# Binder mutations against a DUF3782 domain-containing protein

Target, a bacterial DUF3782 domain-containing protein: MKFNPFGSKWGDFIEDFVAPAAEWLFKEWGIEIHEVYQQARKWREDGKRIEIDIVGVNSEYIVLIKVSTTLGIDDVKEHLERLAQFREFFPQYGNRKIVGAVAGIVIDEGADKFAYKNGLFVIAQSGESVKILNDPNFKPKLL

Starting minibinder: QEEEEERERMRERYRERQREIQKMWKQFMKILREIVRKRAKGSSSDPDDDEDDDEDIQRLLKSMPSDELDKLFQEAFEKMKKMLSQ

Folding the sequences together gives this model.
Amino acid sequence: MKFNPFGSKWGDFIEDFVAPAAEWLFKEWGIEIHEVYQQARKWREDGKRIEIDIVGVNSEYIVLIKVSTTLGIDDVKEHLERLAQFREFFPQYGNRKIVGAVAGIVIDEGADKFAYKNGLFVIAQSGESVKILNDPNFKPKLL
Amino acid sequence: QEEEEERERMRERYRERQREIQKMWKQFMKILREIVRKRAKGSSSDPDDDEDDDEDIQRLLKSMPSDELDKLFQEAFEKMKKMLSQ
Repeated sequence: MKFNPFGSKWGDFIEDFVAPAAEWLFKEWGIEIHEVYQQARKWREDGKRIEIDIVGVNSEYIVLIKVSTTLGIDDVKEHLERLAQFREFFPQYGNRKIVGAVAGIVIDEGADKFAYKNGLFVIAQSGESVKILNDPNFKPKLL
Repeated sequence: QEEEEERERMRERYRERQREIQKMWKQFMKILREIVRKRAKGSSSDPDDDEDDDEDIQRLLKSMPSDELDKLFQEAFEKMKKMLSQ
């Protein structure tokens, strides 16, 4: 058996579980991710900072994923704020389309519907994997 | 040509890592289900009487306060690490 490569925290493990799935989760929606980064952080001299759990990138899209053990409406609201700020912190991605997603092992009542209404993908645990809960006809908000 | 072979090796290492994470997640979910089942009302000892039903587990998890959920997941994660380190 190998040592656990994930350190001592559950939060790191759930991110490590979700992050590889970003490669394939969005293919059904025409988004094929080629690069995945975890815990993207940037600080500005004015004291503003941003932190994104998972960033998936290809030539056309940037997918920003927030991962929570329990996904609540407040988590979705926080992520919407970060989506609105992302281009300000990371102008190097230019005109790529920004897509948002939220992930949870437990999804609080109404959090999924709130995310759908605001144009976000919802990623949930399904068996021993993850899946997108959105209907096939869902169209993500592009920023 | 040597650059293409190196890219293929990197992709294969990445896929191998993905498979390893999936194996770890399977073990985590088995441990989580066992802990949840034992905590739910002195669970039955009949293994064939328990169907693998993620919906039932999700319903129970939704009934728990979030701080108790965090502790439960951390407990299952620590147990998984112990089993995999042997």

All structures and binding outcomes here are computed, not measured.

## Step 1: phenylalanine in place of Ile21, asparagine of Lys26, serine of Asp54, tyrosine of Phe73

Q: Is predicted binding preserved, improved or reduced by these binder mutations?

A: Greatly reduced. The binder's Ile21 lies against target Asp16 and Phe17, and its Phe73 against target Trp10, Thr69 and Ile105. Larger replacements may crowd these sites, but the variant cannot be placed reliably.

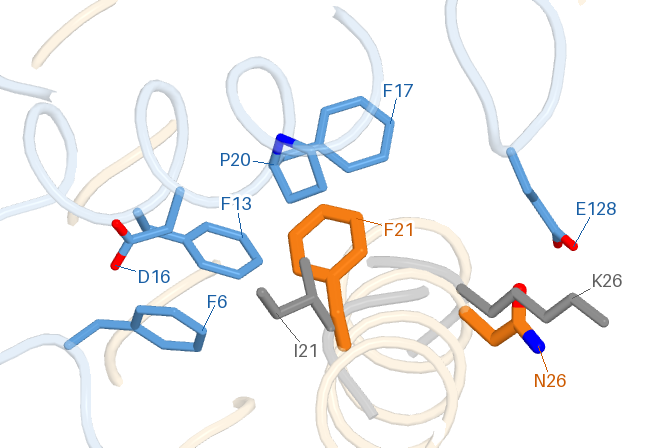
Phenylalanine and asparagine (orange) replace Ile21 and Lys26 (gray) near target Phe17 and Glu128 (blue), overlaid on the earlier pose. Throughout, dashed lines are the polar contacts of just the one model drawn; the text counts only contacts that most of the models share.

## Step 2: glutamine in place of Glu20, leucine of Asp70, isoleucine of Phe73 and Phe77

Q: What binding outcome is expected relative to the starting design?

A: Likely much impaired, with no dependable pose. Both original phenylalanines touch target Trp10, and branched isoleucine may substitute poorly for their flat rings.

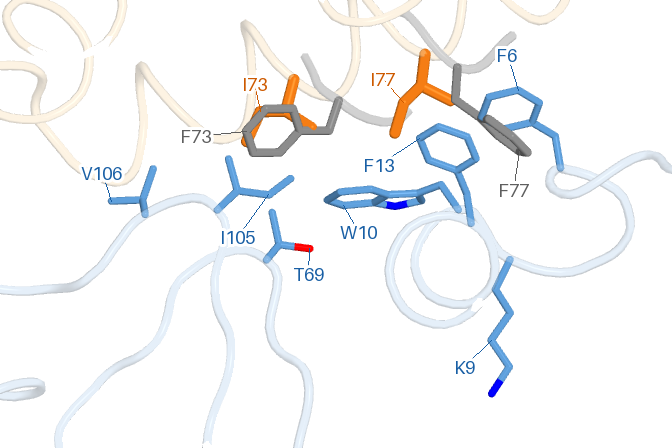
Isoleucines replace Phe73 and Phe77 near target Trp10 and Phe13.

## Step 3: glutamine in place of Trp25, methionine of Leu61, serine of Lys81

Q: True or false: these mutations would favor binding.

A: False; they are predicted to disfavor it, and placement becomes uncertain. The binder's Trp25 contacts target Trp10, Phe13, Phe17 and Ile105, a hydrophobic patch that probably suits polar glutamine poorly.

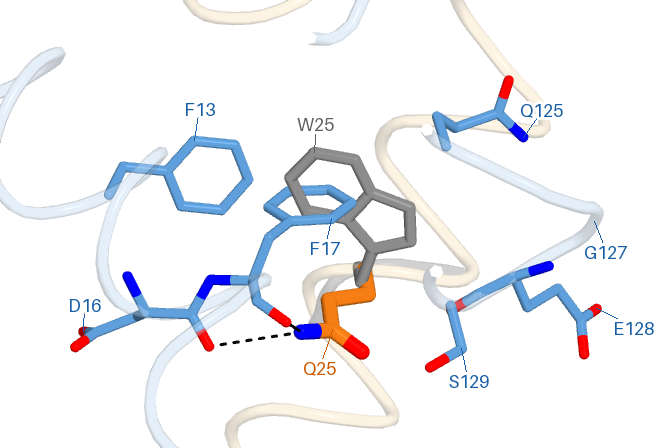
Glutamine replaces Trp25 near target Phe13 and Phe17.

## Step 4: leucine in place of Ile21, phenylalanine of Trp25, valine of Leu72

Q: What would you anticipate for binding?

A: Essentially no predicted change, so the starting design stays. The binder's Phe25 loses target Trp10 and Gln125, keeps Phe13 and Phe17, and gains Ile14 and Ser129. A smaller aromatic ring appears sufficient.

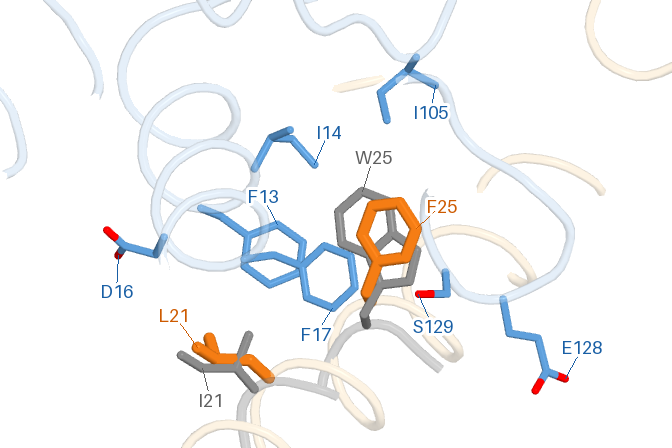
Phenylalanine and leucine replace Trp25 and Ile21 near target Phe13 and Phe17.

## Step 5: phenylalanine in place of Ile21, isoleucine of Trp25 and Lys26, alanine of Leu69

Q: Is this variant predicted to be affinity-enhancing, affinity-reducing or neutral?

A: Strongly affinity-reducing, without a trustworthy pose. Possible causes include losing the ring at binder position 25 and shortening Leu69, which touches target Val106.

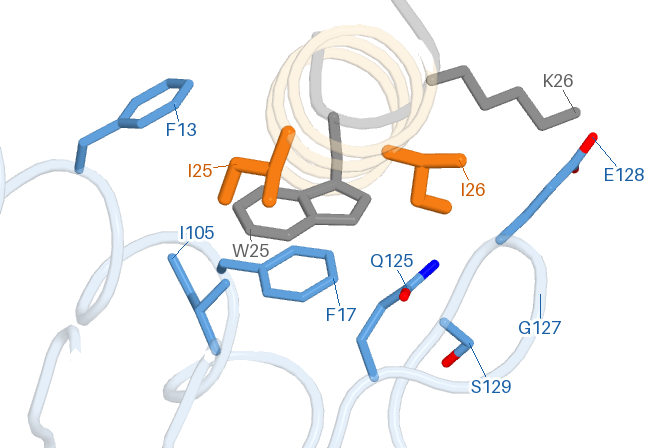
Isoleucines replace Trp25 and Lys26 near target Phe17 and Glu128.

## Step 6: arginine in place of Lys26, methionine of Phe28, alanine of Phe73, valine of Phe77

Q: Is modelled binding preserved, improved or reduced?

A: Sharply reduced, and the binder's placement is unresolved. All three phenylalanines contact target Trp10, so removing them together probably dismantles an aromatic cluster.

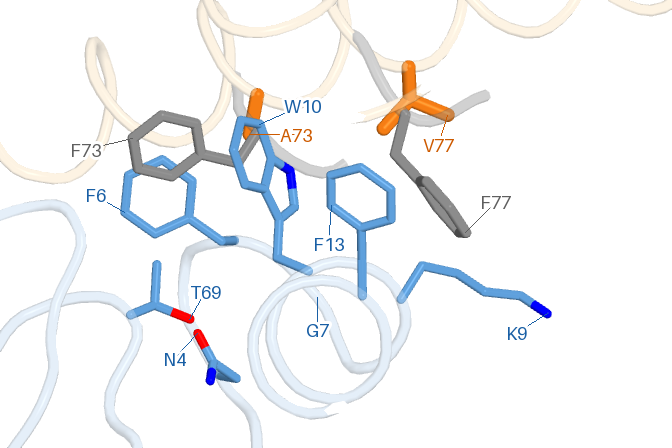
Alanine and valine replace Phe73 and Phe77 near target Trp10 and Phe13.

## Step 7: leucine in place of Glu4, arginine of Lys30

Q: How should predicted binding compare with the best design so far?

A: Likely comparable, and neither mutation is kept. Both positions lie on the binder's first helix, without steady target contact before or after.

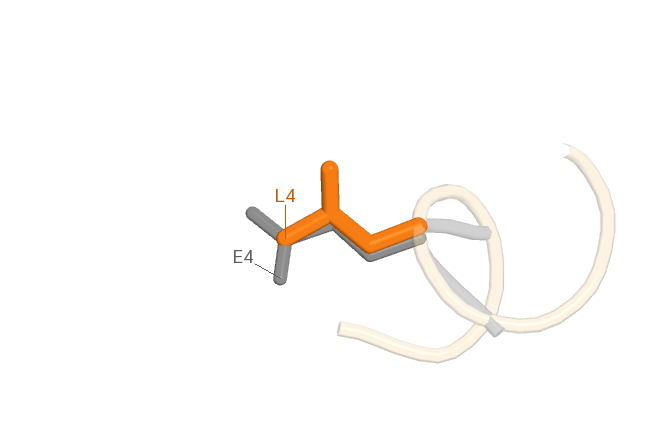
Leucine replaces Glu4 with no target residue nearby, the old binder overlaid on the new pose.

## Step 8: glutamate in place of Leu61, tyrosine of Phe77

Q: True or false: this pair would favor binding.

A: False; predicted binding is far worse, with no reliable pose. Glutamate brings charge to a hydrophobic contact with target Val106, while tyrosine adds a hydroxyl near target Trp10 and Phe13. Either could be costly to bury.

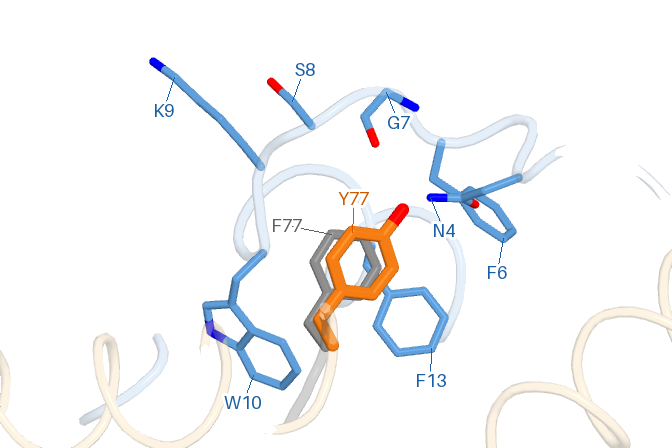
Tyrosine replaces Phe77 near target Trp10 and Phe13, overlaid on the earlier pose.

## Step 9: methionine in place of Gln18, glutamate of Gln22 and Met29, tryptophan of Asp54

Q: What would you expect these mutations to do to binding?

A: Cause a steep predicted decline, leaving the pose uncertain. The binder's Gln22 grazes target Glu128, so glutamate there might be repelled. Its Met29, which rests on target Gln125, also becomes acidic.

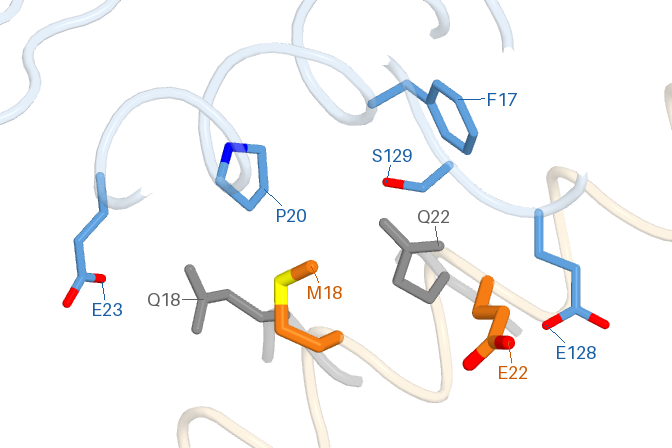
Methionine and glutamate replace Gln18 and Gln22 near target Pro20 and Glu128.

## Step 10: leucine in place of Glu4 and Ile57, phenylalanine of Trp25

Q: Classify the predicted effect: affinity-enhancing, affinity-reducing or neutral?

A: Affinity-enhancing, and all three carry forward. The binder's Phe25 keeps target Phe13, Phe17 and Ile105, while its Leu57 only brushes target Gln125. New hydrogen bonds join binder Tyr14 to target Glu23 and binder Arg33 to the target's Gly127 backbone, perhaps outweighing lost packing on target Trp10 and Val106. No single mutation can be credited.

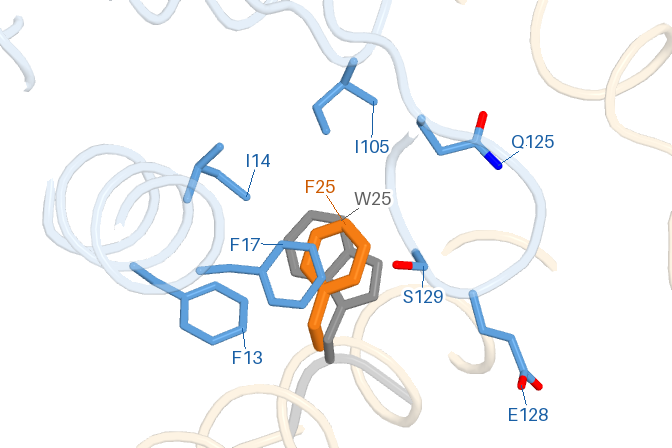
Phenylalanine replaces Trp25 near target Phe13, Phe17 and Ile105.

## Step 11: valine in place of Gln18, leucine of Ile21

Q: Does this pair preserve, improve or reduce predicted binding?

A: It improves it, and both are kept. The binder's Val18 gives up a hydrogen bond to target Glu23 but still touches target Pro20. Its Leu21 adds target Phe13 to Asp16 and Phe17, suggesting a better hydrophobic fit.

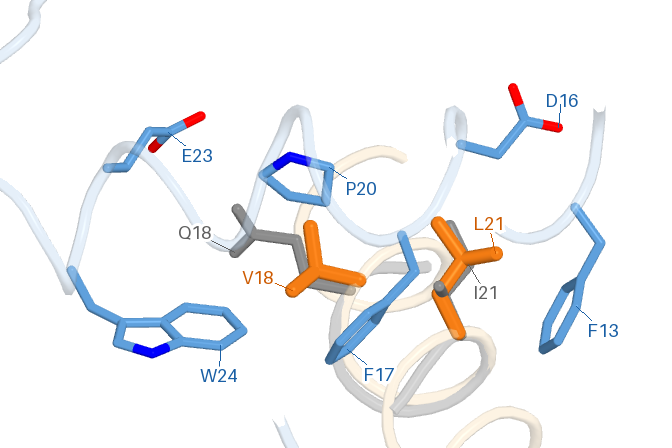
Valine and leucine replace Gln18 and Ile21 near target Phe13 and Pro20.

## Step 12: arginine in place of Lys30, tyrosine of Leu69 and Phe73

Q: What binding is expected relative to the best design so far?

A: Likely far weaker, with no convincing placement. The binder's Phe73 nestles against target Trp10, Ile105 and Val106, where a hydroxyl may lack room or a partner.

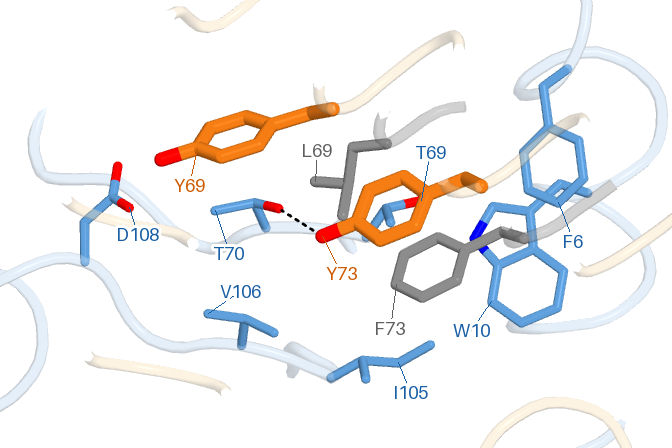
Tyrosines replace Leu69 and Phe73 near target Trp10 and Val106.

## Step 13: glycine in place of Phe28, histidine of Arg33, isoleucine of Phe77

Q: True or false: this combination would help binding.

A: False; it is predicted to hurt greatly, and no clear pose emerges. Two rings touching target Phe13 disappear, as does the arginine bonded to target Gly127. Glycine may also loosen the binder's first helix.

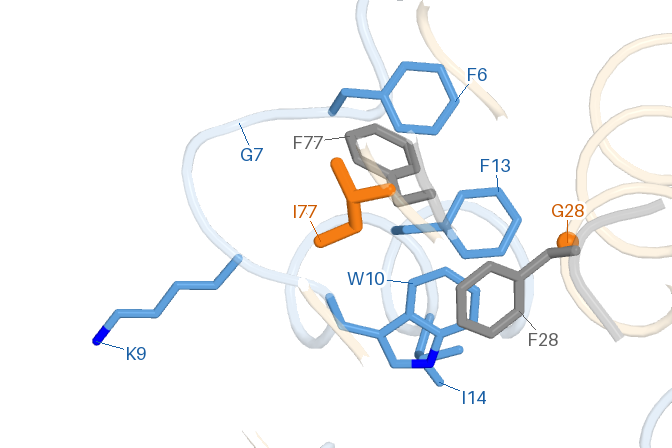
Glycine and isoleucine replace Phe28 and Phe77 near target Phe13 and Ile14.

## Step 14: arginine in place of Tyr14, tyrosine of Leu21, methionine of Leu57, lysine of Leu69

Q: What outcome for binding would you anticipate?

A: A large predicted decline, although binder Arg14 forms a salt bridge with target Glu23. Binder Tyr21 trades target Phe13 for Pro20, and binder Asp70 loses a hydrogen bond to target Trp10. The bulky tyrosine may disturb the fit.

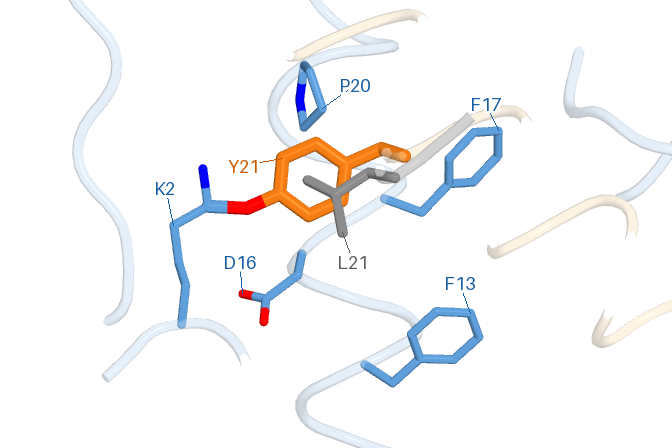
Tyrosine replaces Leu21 near target Phe13 and Pro20.

## Step 15: leucine in place of Met29 and Gln58, tryptophan of Gln74, serine of Phe77

Q: Is the computed effect affinity-enhancing, affinity-reducing or neutral?

A: Severely affinity-reducing, with placement in doubt. Leucine cannot reproduce the hydrogen bonds from binder Gln58 to the target backbone at Ile105 and Ile107. Small, polar serine probably leaves target Trp10 and Phe13 poorly covered.

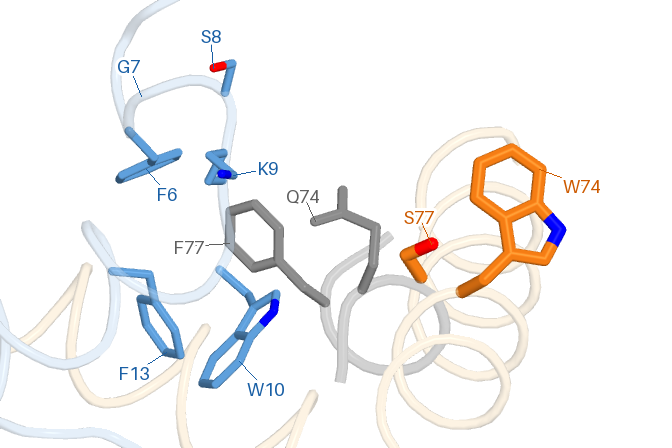
Tryptophan and serine replace Gln74 and Phe77 near target Trp10, overlaid on the earlier pose.

## Step 16: serine in place of Leu21, asparagine of Asp54, methionine of Leu61

Q: Is expected binding preserved, improved or reduced?

A: Reduced. Binder Ser21 keeps target Phe17 but loses Phe13 and Asp16, and binder Asn54 lacks aspartate's hydrogen bond to target Gln125. Either loss could matter; binder Met61 still reaches target Val106.

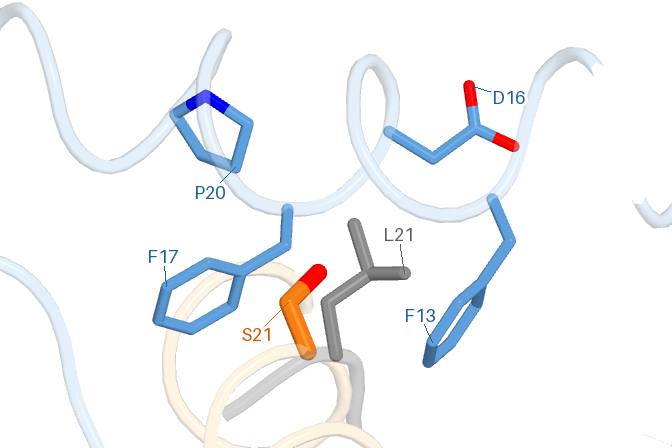
Serine replaces Leu21 near target Phe13, Asp16 and Phe17.

## Step 17: arginine in place of Glu2 and Lys30, isoleucine of Phe28, glutamate of Gln74

Q: How is binding predicted to compare with the best design so far?

A: Likely improved, and all four are retained. Binder Ile28 keeps target Phe13 and exchanges Ile14 for Trp10. Binder Glu74 hydrogen-bonds to the target's Trp10 backbone and touches target Lys9, whose opposite charge may help. Binder Lys81 gains a hydrogen bond to the target's Ser8 backbone. Neither arginine makes steady contact, and individual contributions remain unknown.

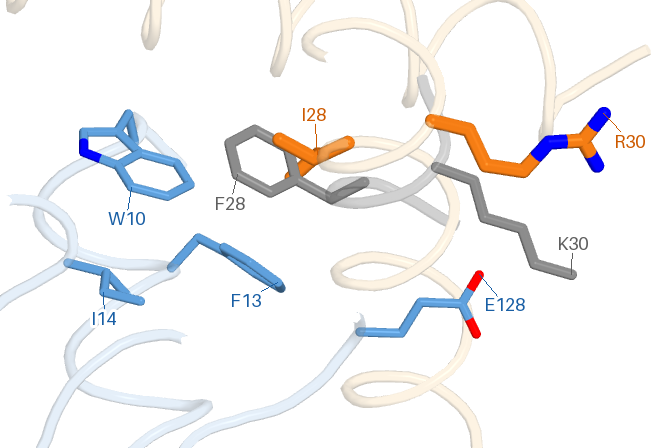
Isoleucine and arginine replace Phe28 and Lys30, shown with target Trp10, Phe13 and Glu128.

## Step 18: valine in place of Ile31 and Lys62, glutamate of Lys38, tyrosine of Phe77

Q: True or false: binding would benefit from these mutations.

A: False; predicted binding falls sharply, with no settled pose. Of these binder residues only Phe77 has substantial contact, with target Ser8, Lys9, Trp10 and Phe13, making the added hydroxyl the likeliest cause.

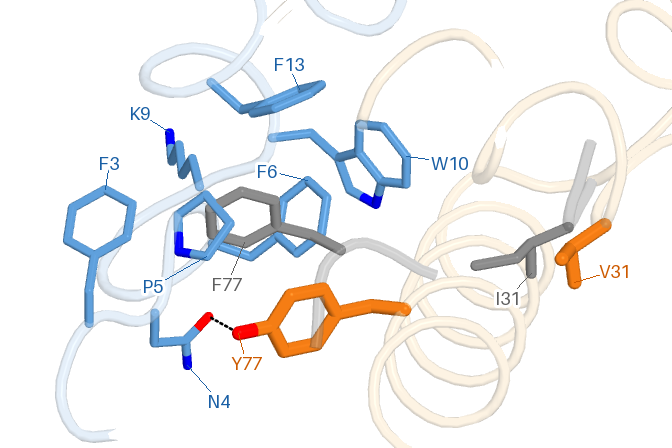
Tyrosine and valine replace Phe77 and Ile31, shown with target Trp10 and Phe13.

## What this target wants from a binder

The best design combines steps 10, 11 and 17 and is predicted to bind far better than the start: QRELEERERMRERYRERVRELQKMFKQIMRILREIVRKRAKGSSSDPDDDEDDDEDLQRLLKSMPSDELDKLFEEAFEKMKKMLSQ

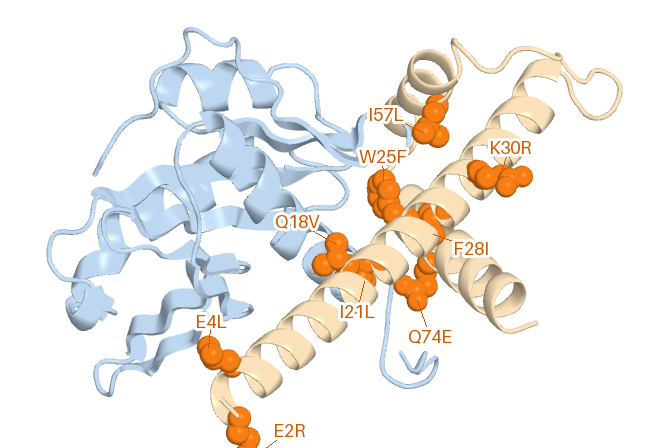
The final complex, with the target pale blue, the binder pale orange and changed side chains as orange spheres.

The predictions favor hydrophobic cover for target Trp10, Phe13, Phe17, Pro20, Ile105 and Val106. The binder supplies aromatic rings at Phe25, Phe73 and Phe77, with tryptophan also tolerated at 25, and aliphatic side chains at Val18, Leu21, Ile28, Leu61 and Leu69.

Around this core, they favor hydrogen-bonding side chains: binder Tyr14 for target Glu23, binder Asp54 and Gln58 for target Gln125, and binder Arg33, Glu74 and Lys81 for the target backbone.

In the binder, they argue against replacing Phe73 or Phe77, even with tyrosine, removing the ring at 25, putting an aromatic residue or serine at 21, or burying charge at 61. Because every step combines mutations, these preferences are inferences.